# A nanobody against a Brevundimonas head-tail adaptor protein

## The starting design

The target is a head-tail adaptor protein from Brevundimonas, possibly just one domain of it, and the binder is a 126-residue nanobody. The structures and all effects on binding described here are computer predictions, with no laboratory test behind them.

Target: MTMADREARMLDAIYRVYGLQALWTPAAAGPVTTPVVRYQTQDDVAGLGQSEILMRSEVLFWRASDEQRPTDPGQGDLVEVTRPSGALFSYRVLSDPRLEPEGLEWRCVVQLLTV

Starting nanobody: QVQLVESGGGPVEAGGSLRLSCAASGRTSDIYLMAWFRQAPGKEREFLSVLSWATGFSSIADSVKGRFTMSRDPAKITVYLQMNGLKPEDTAVYYCAAATKSGSYGNVDEEDYYDWGQGTQVTVSS

Predicted starting complex, target first:
Amino acid sequence: MTMADREARMLDAIYRVYGLQALWTPAAAGPVTTPVVRYQTQDDVAGLGQSEILMRSEVLFWRASDEQRPTDPGQGDLVEVTRPSGALFSYRVLSDPRLEPEGLEWRCVVQLLTV
Amino acid sequence: QVQLVESGGGPVEAGGSLRLSCAASGRTSDIYLMAWFRQAPGKEREFLSVLSWATGFSSIADSVKGRFTMSRDPAKITVYLQMNGLKPEDTAVYYCAAATKSGSYGNVDEEDYYDWGQGTQVTVSS
């Protein structure tokens, strides 16, 4: 079993426990998709003028292998995410998604909508 | 204000099915979320399901997942709760609720919903 196979198996387990069903609606024309995502908060250091600020970002990940992955995801997309409690949270995509270095997951920064 | 009217409740035998409806009227363009709750005698109101009005995407509480589904008909401004495999413990008054664009996000707490229907009784006999 290769290192890549072990990483994929580890992600399988992670998504079984922490994966959340979502609906991804593109801002531009394109198909609506239903990926399984995982959610995290991440602390970042941001330069803002002449100072550094600790920023907490909300991040979604989804598997590159997901048959329901968004086809051309980008800023302004709407992502509706279920929670185990039954709650439904809506996010706007803030950053163009990036493929993680291992090539197994996509990642983007999102903002919770509180309309 | 949004006015909500539930219907479709009634007596049903265990193992049976019912479909509840909730028709919305009034300032319906402000609806962001629609939800179903229930309240059994002597118990607090329990969250069951929430639906995003813009997309029809829904989420179901774990306690009824696999048996209940929520859907909408945007032309009739109506949401539905399809209840299958009903059990005596499902006996309750079922409520429809709405959150407008000025409310909070799709939470499970009843305090996030400002417009409520009168409720419809579901009674499941064994």

Residues are numbered sequentially along each chain, without an antibody numbering scheme.

CDR2 lies across the target's strands. Its F57 rests against target Q21, A22, L23, E80, T82 and L88, while S52 and T55 hydrogen bond to target E80. Binder S59 meets target T82 and hydrogen bonds to the backbone of G86 and A87, with framework F47 also against G86. In CDR3, Y105 lies on target F89 and L112, and V108 on A87. From CDR1, Y32 hydrogen bonds to target S90.

## CDR3 and CDR2 along the target's strands

Design 1 combines S58->T, G103->S and Y105->G, and scores far below the starting design. No reliable binding pose emerges. Binder S58 only grazes target T82, and G103 grazes T114 and V115. Glycine at 105 removes the ring that covers target F89 and L112, while serine at 103 may restrict the loop's backbone, but the effects cannot be separated.

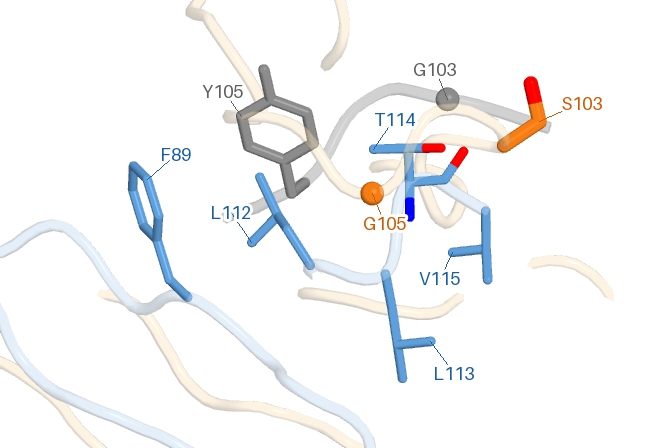
Y105->G and G103->S overlaid on the earlier pose near target F89 and L112 to V115, with old side chains gray, new ones orange and target residues blue. These views use one predicted model apiece and draw its polar contacts as dashes; some don't hold up in repeat predictions, and the text doesn't count them.

Design 2, with Y32->W, S59->L and Y105->K, is predicted to be very damaging, and the model cannot place it with confidence. Binder positions 32 and 59 lose the hydroxyls suited to bonding with target S90 and the G86 and A87 backbone, and 105 puts a charge beside hydrophobic F89 and L112. Any of these could contribute.

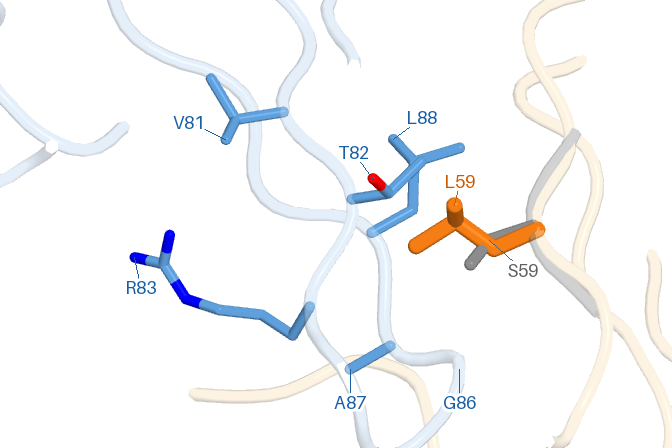
S59->L overlaid on the earlier pose, with target V81 to R83 and G86 to L88.

Design 3 makes the single mutation K101->W and scores far below the start. The binder's lysine makes only glancing contact with target V115, which does little to explain why the pose becomes uncertain. A bulky indole may disturb the shape of CDR3.

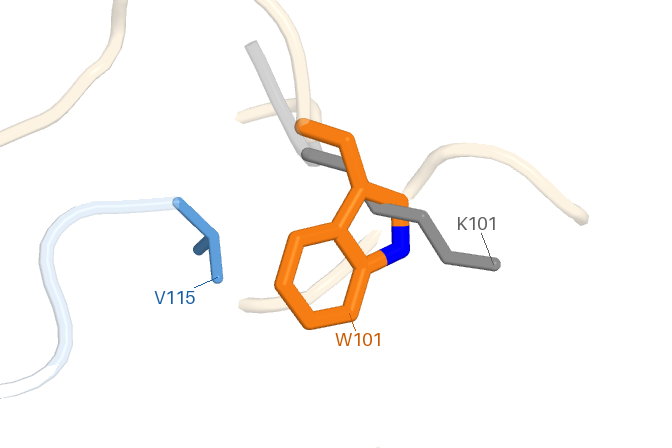
K101->W overlaid on the earlier pose beside target V115.

In design 4, S58->R is predicted to be strongly damaging, leaving no dependable pose. The serine hardly reaches target T82, but it sits between binder F57 and S59, so a long, charged replacement might unsettle their contacts.

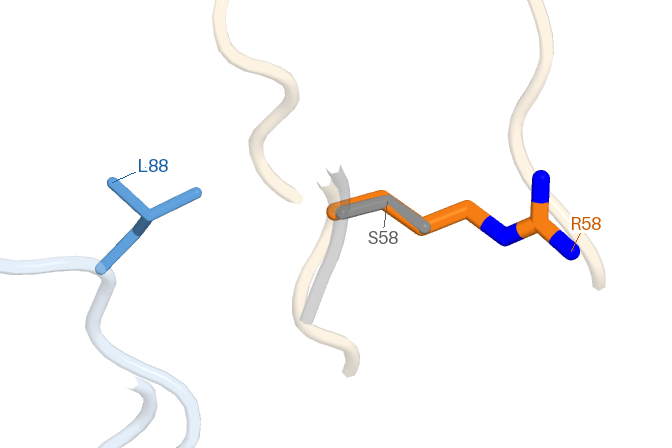
S58->R shown with target L88.

Design 5 tries F57->Y and also falls far below the start, without a trustworthy pose. The phenylalanine fits among target Q21, A22, L23, E80, T82 and L88. Tyrosine adds only a hydroxyl, which suggests that this site lacks either the room or a bonding partner for it.

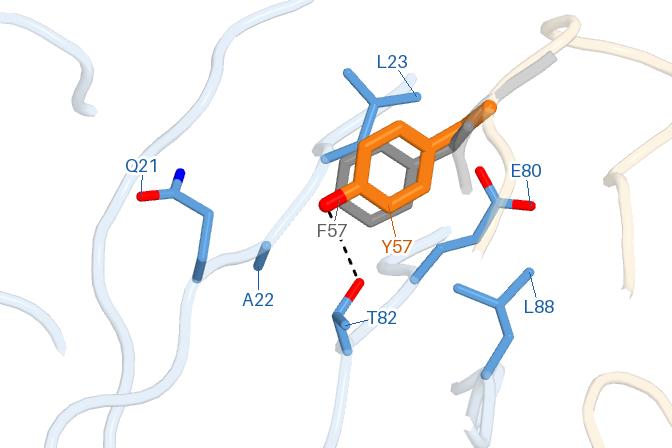
F57->Y among target Q21, A22, L23, E80, T82 and L88.

With N107->M, design 6 scores far below the start, and its placement is uncertain. The binder's asparagine just brushes target A87, too little to account for the loss. Its short polar side chain may help shape CDR3 in a way methionine cannot.

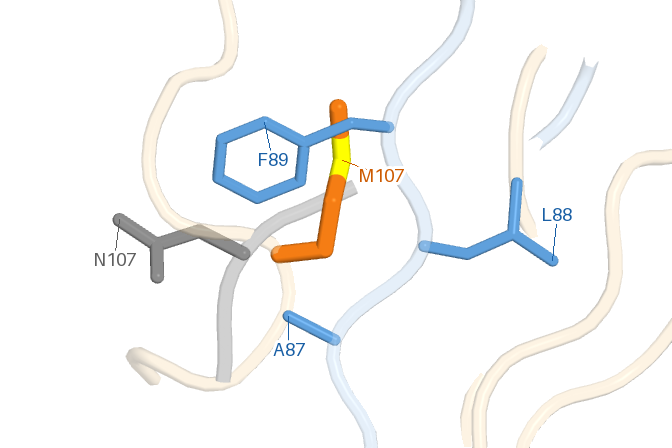
N107->M overlaid on the earlier pose near target A87, L88 and F89.

## CDR3 at the target's C-terminal end

Design 7 introduces K101->D, which is predicted to be advantageous. The lysine's faint contact with target V115 disappears, and the aspartate makes no lasting contact of its own. The benefit is therefore probably indirect, through charge or loop shape. Since tryptophan here scores far below lysine, removing the positive charge is not sufficient. This becomes the best design so far, and D101 is carried forward.

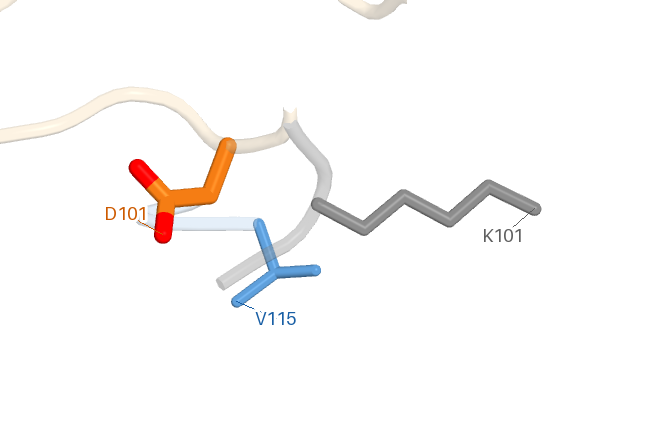
K101->D beside target V115.

Design 8 adds S102->N and scores about level with the best design so far. The serine touches target T114 and hydrogen bonds to its backbone, whereas the asparagine touches T114 but bonds to the backbone of L113. Binder Y32 also loses contact with target V115, and Y105 with F89. One backbone bond seems simply to replace another, and the mutation is not kept.

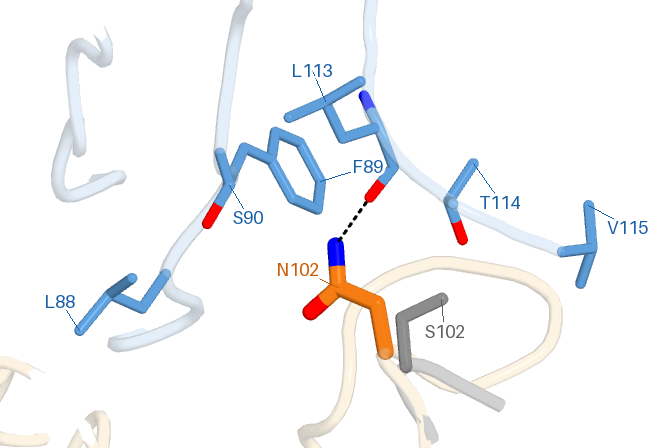
S102->N with target L88 to S90 and L113 to V115.

## CDR2 at the target's R83 to A87 turn

In design 9, S59->N is predicted to be advantageous. In the best design so far, the serine touches target T82, G86 and L88 and hydrogen bonds to the G86 backbone. Asparagine gives up L88 but bonds to the backbone of R83, G86 and A87. Its amide reaches farther and can both donate and accept hydrogen bonds, which plausibly suits the turn's exposed backbone. N59 joins D101 in the new best design so far.

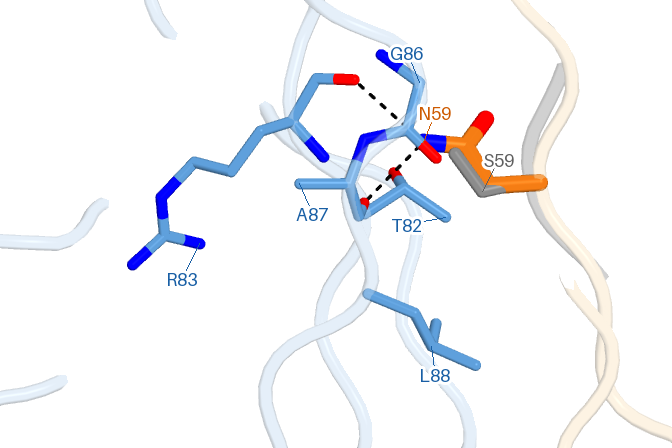
S59->N with target T82, R83, G86, A87 and L88.

Design 10 carries L51->T and scores far below the best design so far, with no convincing pose. The leucine scarcely meets target L88, so lost contact is an unlikely explanation. It may instead support CDR2 from within the nanobody, a role the smaller, more polar threonine could fill poorly.

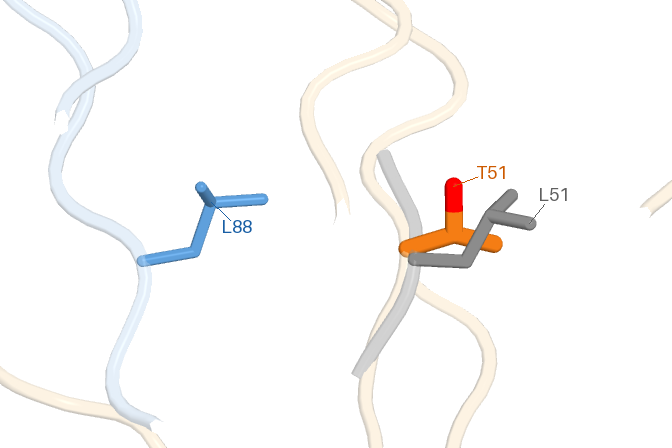
L51->T overlaid on the earlier pose near target L88.

## CDR3 and CDR1 around the target's F89 and V115

Design 11 brings together S102->N, S104->L and Y105->E, and is predicted to be tolerated, with no clear gain. Serine and asparagine at binder 102 both hydrogen bond to the target's L113 backbone. L104 lightly touches target L112, where S104 has no stable contact. Y105 by now only skims target F89, as does the glutamate. The interface changes little, and the set is not kept.

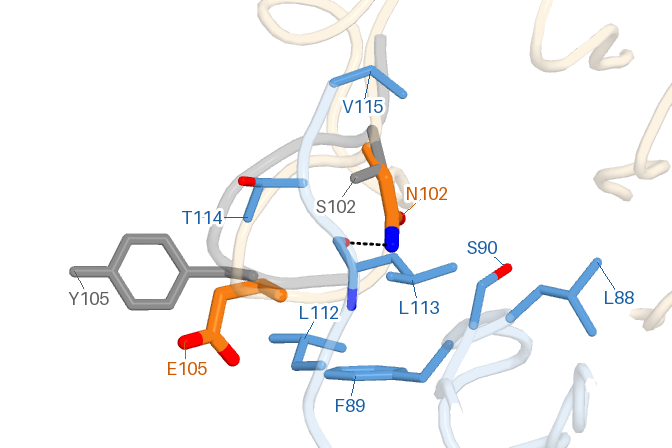
S102->N and Y105->E with target L88 to S90 and L112 to V115.

Design 12, with Y105->D, G106->S and V108->L, scores far below the best design so far and cannot be placed reliably. Binder Y105 skims target F89, G106 lies lightly along A87, L88 and F89, and V108 rests on A87. Extra bulk at 106 or 108 could crowd this strand, though no mutation is isolated and the aspartate may also matter.

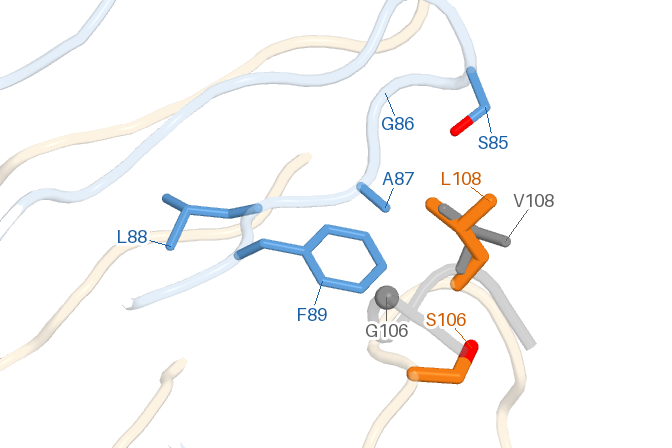
V108->L and G106->S with target S85 to F89.

Design 13 tests Y105->E alone and comes out about even with the best design so far. Both side chains make only marginal contact with target F89, so the ring appears dispensable at this stage. The binder keeps Y105.

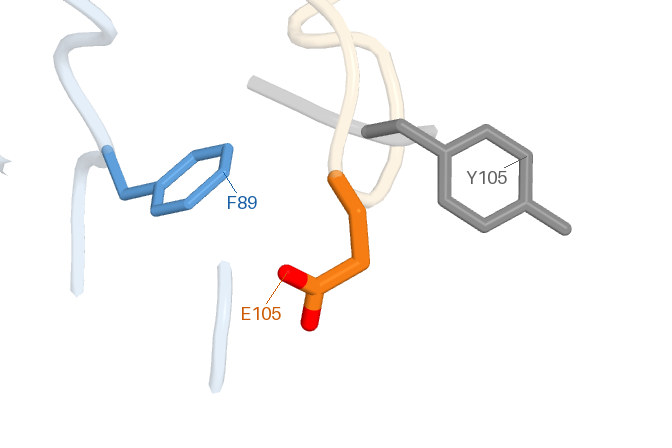
Y105->E beside target F89.

In design 14, Y32->R is predicted to be tolerated, leaving the standing essentially unchanged. The tyrosine's hydrogen bond to target S90 is lost, and its contact with V115 dwindles to a light touch. Meanwhile binder N107 settles against target A87, which may compensate. The best design so far remains design 9.

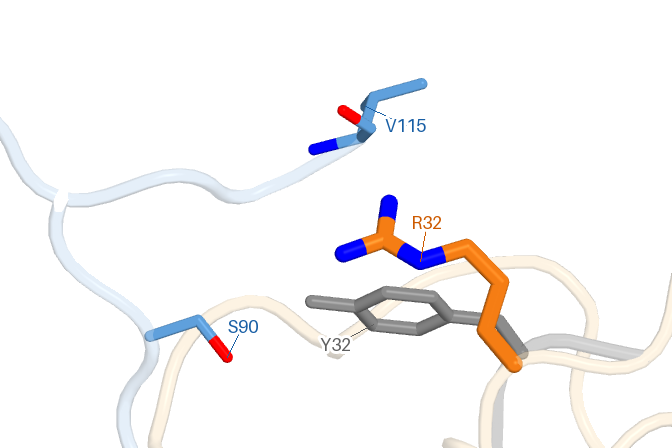
Y32->R with target S90 and V115.

Design 15 combines Y32->R, S102->N and S104->L, and scores above the best design so far. R32 again gives up the bond to target S90 and only brushes V115. N102 retains the serine's hydrogen bond to the target's L113 backbone, and adds both contact with T114 and a backbone-to-backbone bond to it. L104 also lies against T114, where the serine has no stable contact, and binder V108 gains target G86.

A closer fit to the target's tail is a plausible reason for the gain. However, Y32->R and S102->N are each neutral when tried alone, and the pair at 102 and 104 is neutral alongside Y105->E, so the credit belongs to the combination. All three mutations are carried forward.

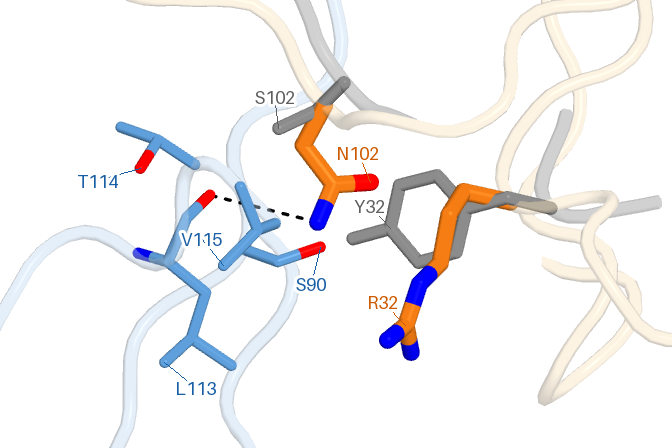
S102->N and Y32->R with target S90 and L113 to V115.

## The base of CDR2

Design 16 makes V50->G and is predicted to be severely damaging relative to the best design so far, with no well-defined pose. The binder's valine sits against target A87. Glycine removes that hydrophobic contact and may also loosen the strand leading into CDR2.

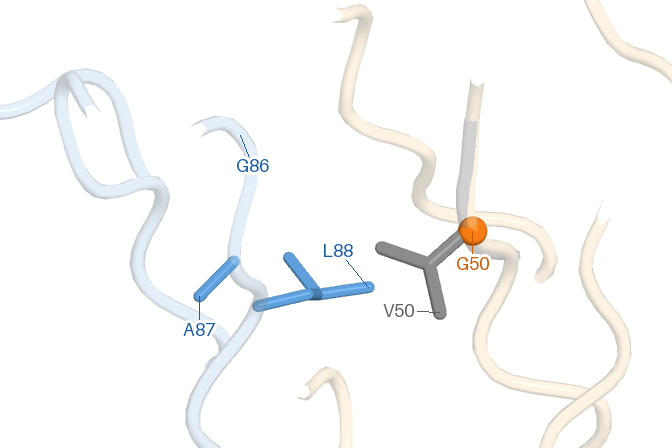
V50->G overlaid on the earlier pose near target G86, A87 and L88.

## The complete interface

The best design overall is design 15, carrying Y32->R, S59->N, K101->D, S102->N and S104->L. It scores far above the start, and its interface is predicted with confidence.

Final nanobody: QVQLVESGGGPVEAGGSLRLSCAASGRTSDIRLMAWFRQAPGKEREFLSVLSWATGFSNIADSVKGRFTMSRDPAKITVYLQMNGLKPEDTAVYYCAAATDNGLYGNVDEEDYYDWGQGTQVTVSS

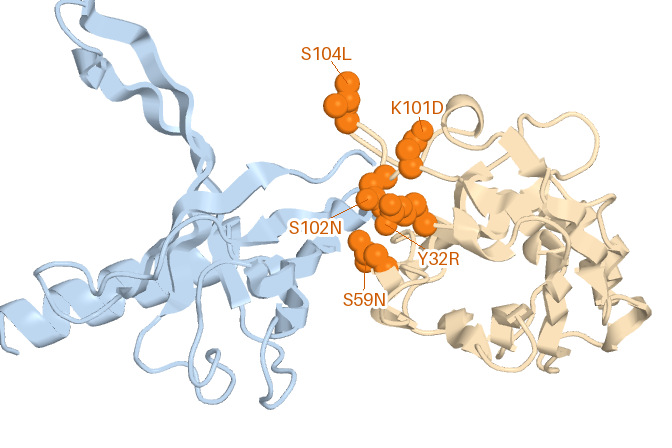
The final complex, with the target pale blue, the binder pale orange and side chains that differ from the start as orange spheres.

## What this target wants

On the target's strands, the predictions favor phenylalanine at binder 57, in the site around L23, T82 and L88, with hydroxyl side chains at 52 and 55 bonding to E80. At the target's turn, they favor asparagine at 59 to engage the backbone, with hydrophobic F47, V50 and V108 covering G86 and A87. Binder N107 also meets A87 and, in the final model, hydrogen bonds to the L88 backbone.

Near the target's tail, they favor aspartate at binder 101, despite its lack of steady contact. N102 and L104 against target L113 and T114 are favored as a set with R32. Position 105 accepts glutamate once D101 and N59 are present.

The models argue against tyrosine at 57, glycine at 50, threonine at 51, arginine at 58, tryptophan at 101 and methionine at 107. The last four replace residues that hardly touch the target when mutated, so light contact is a poor guide to which positions are free to change.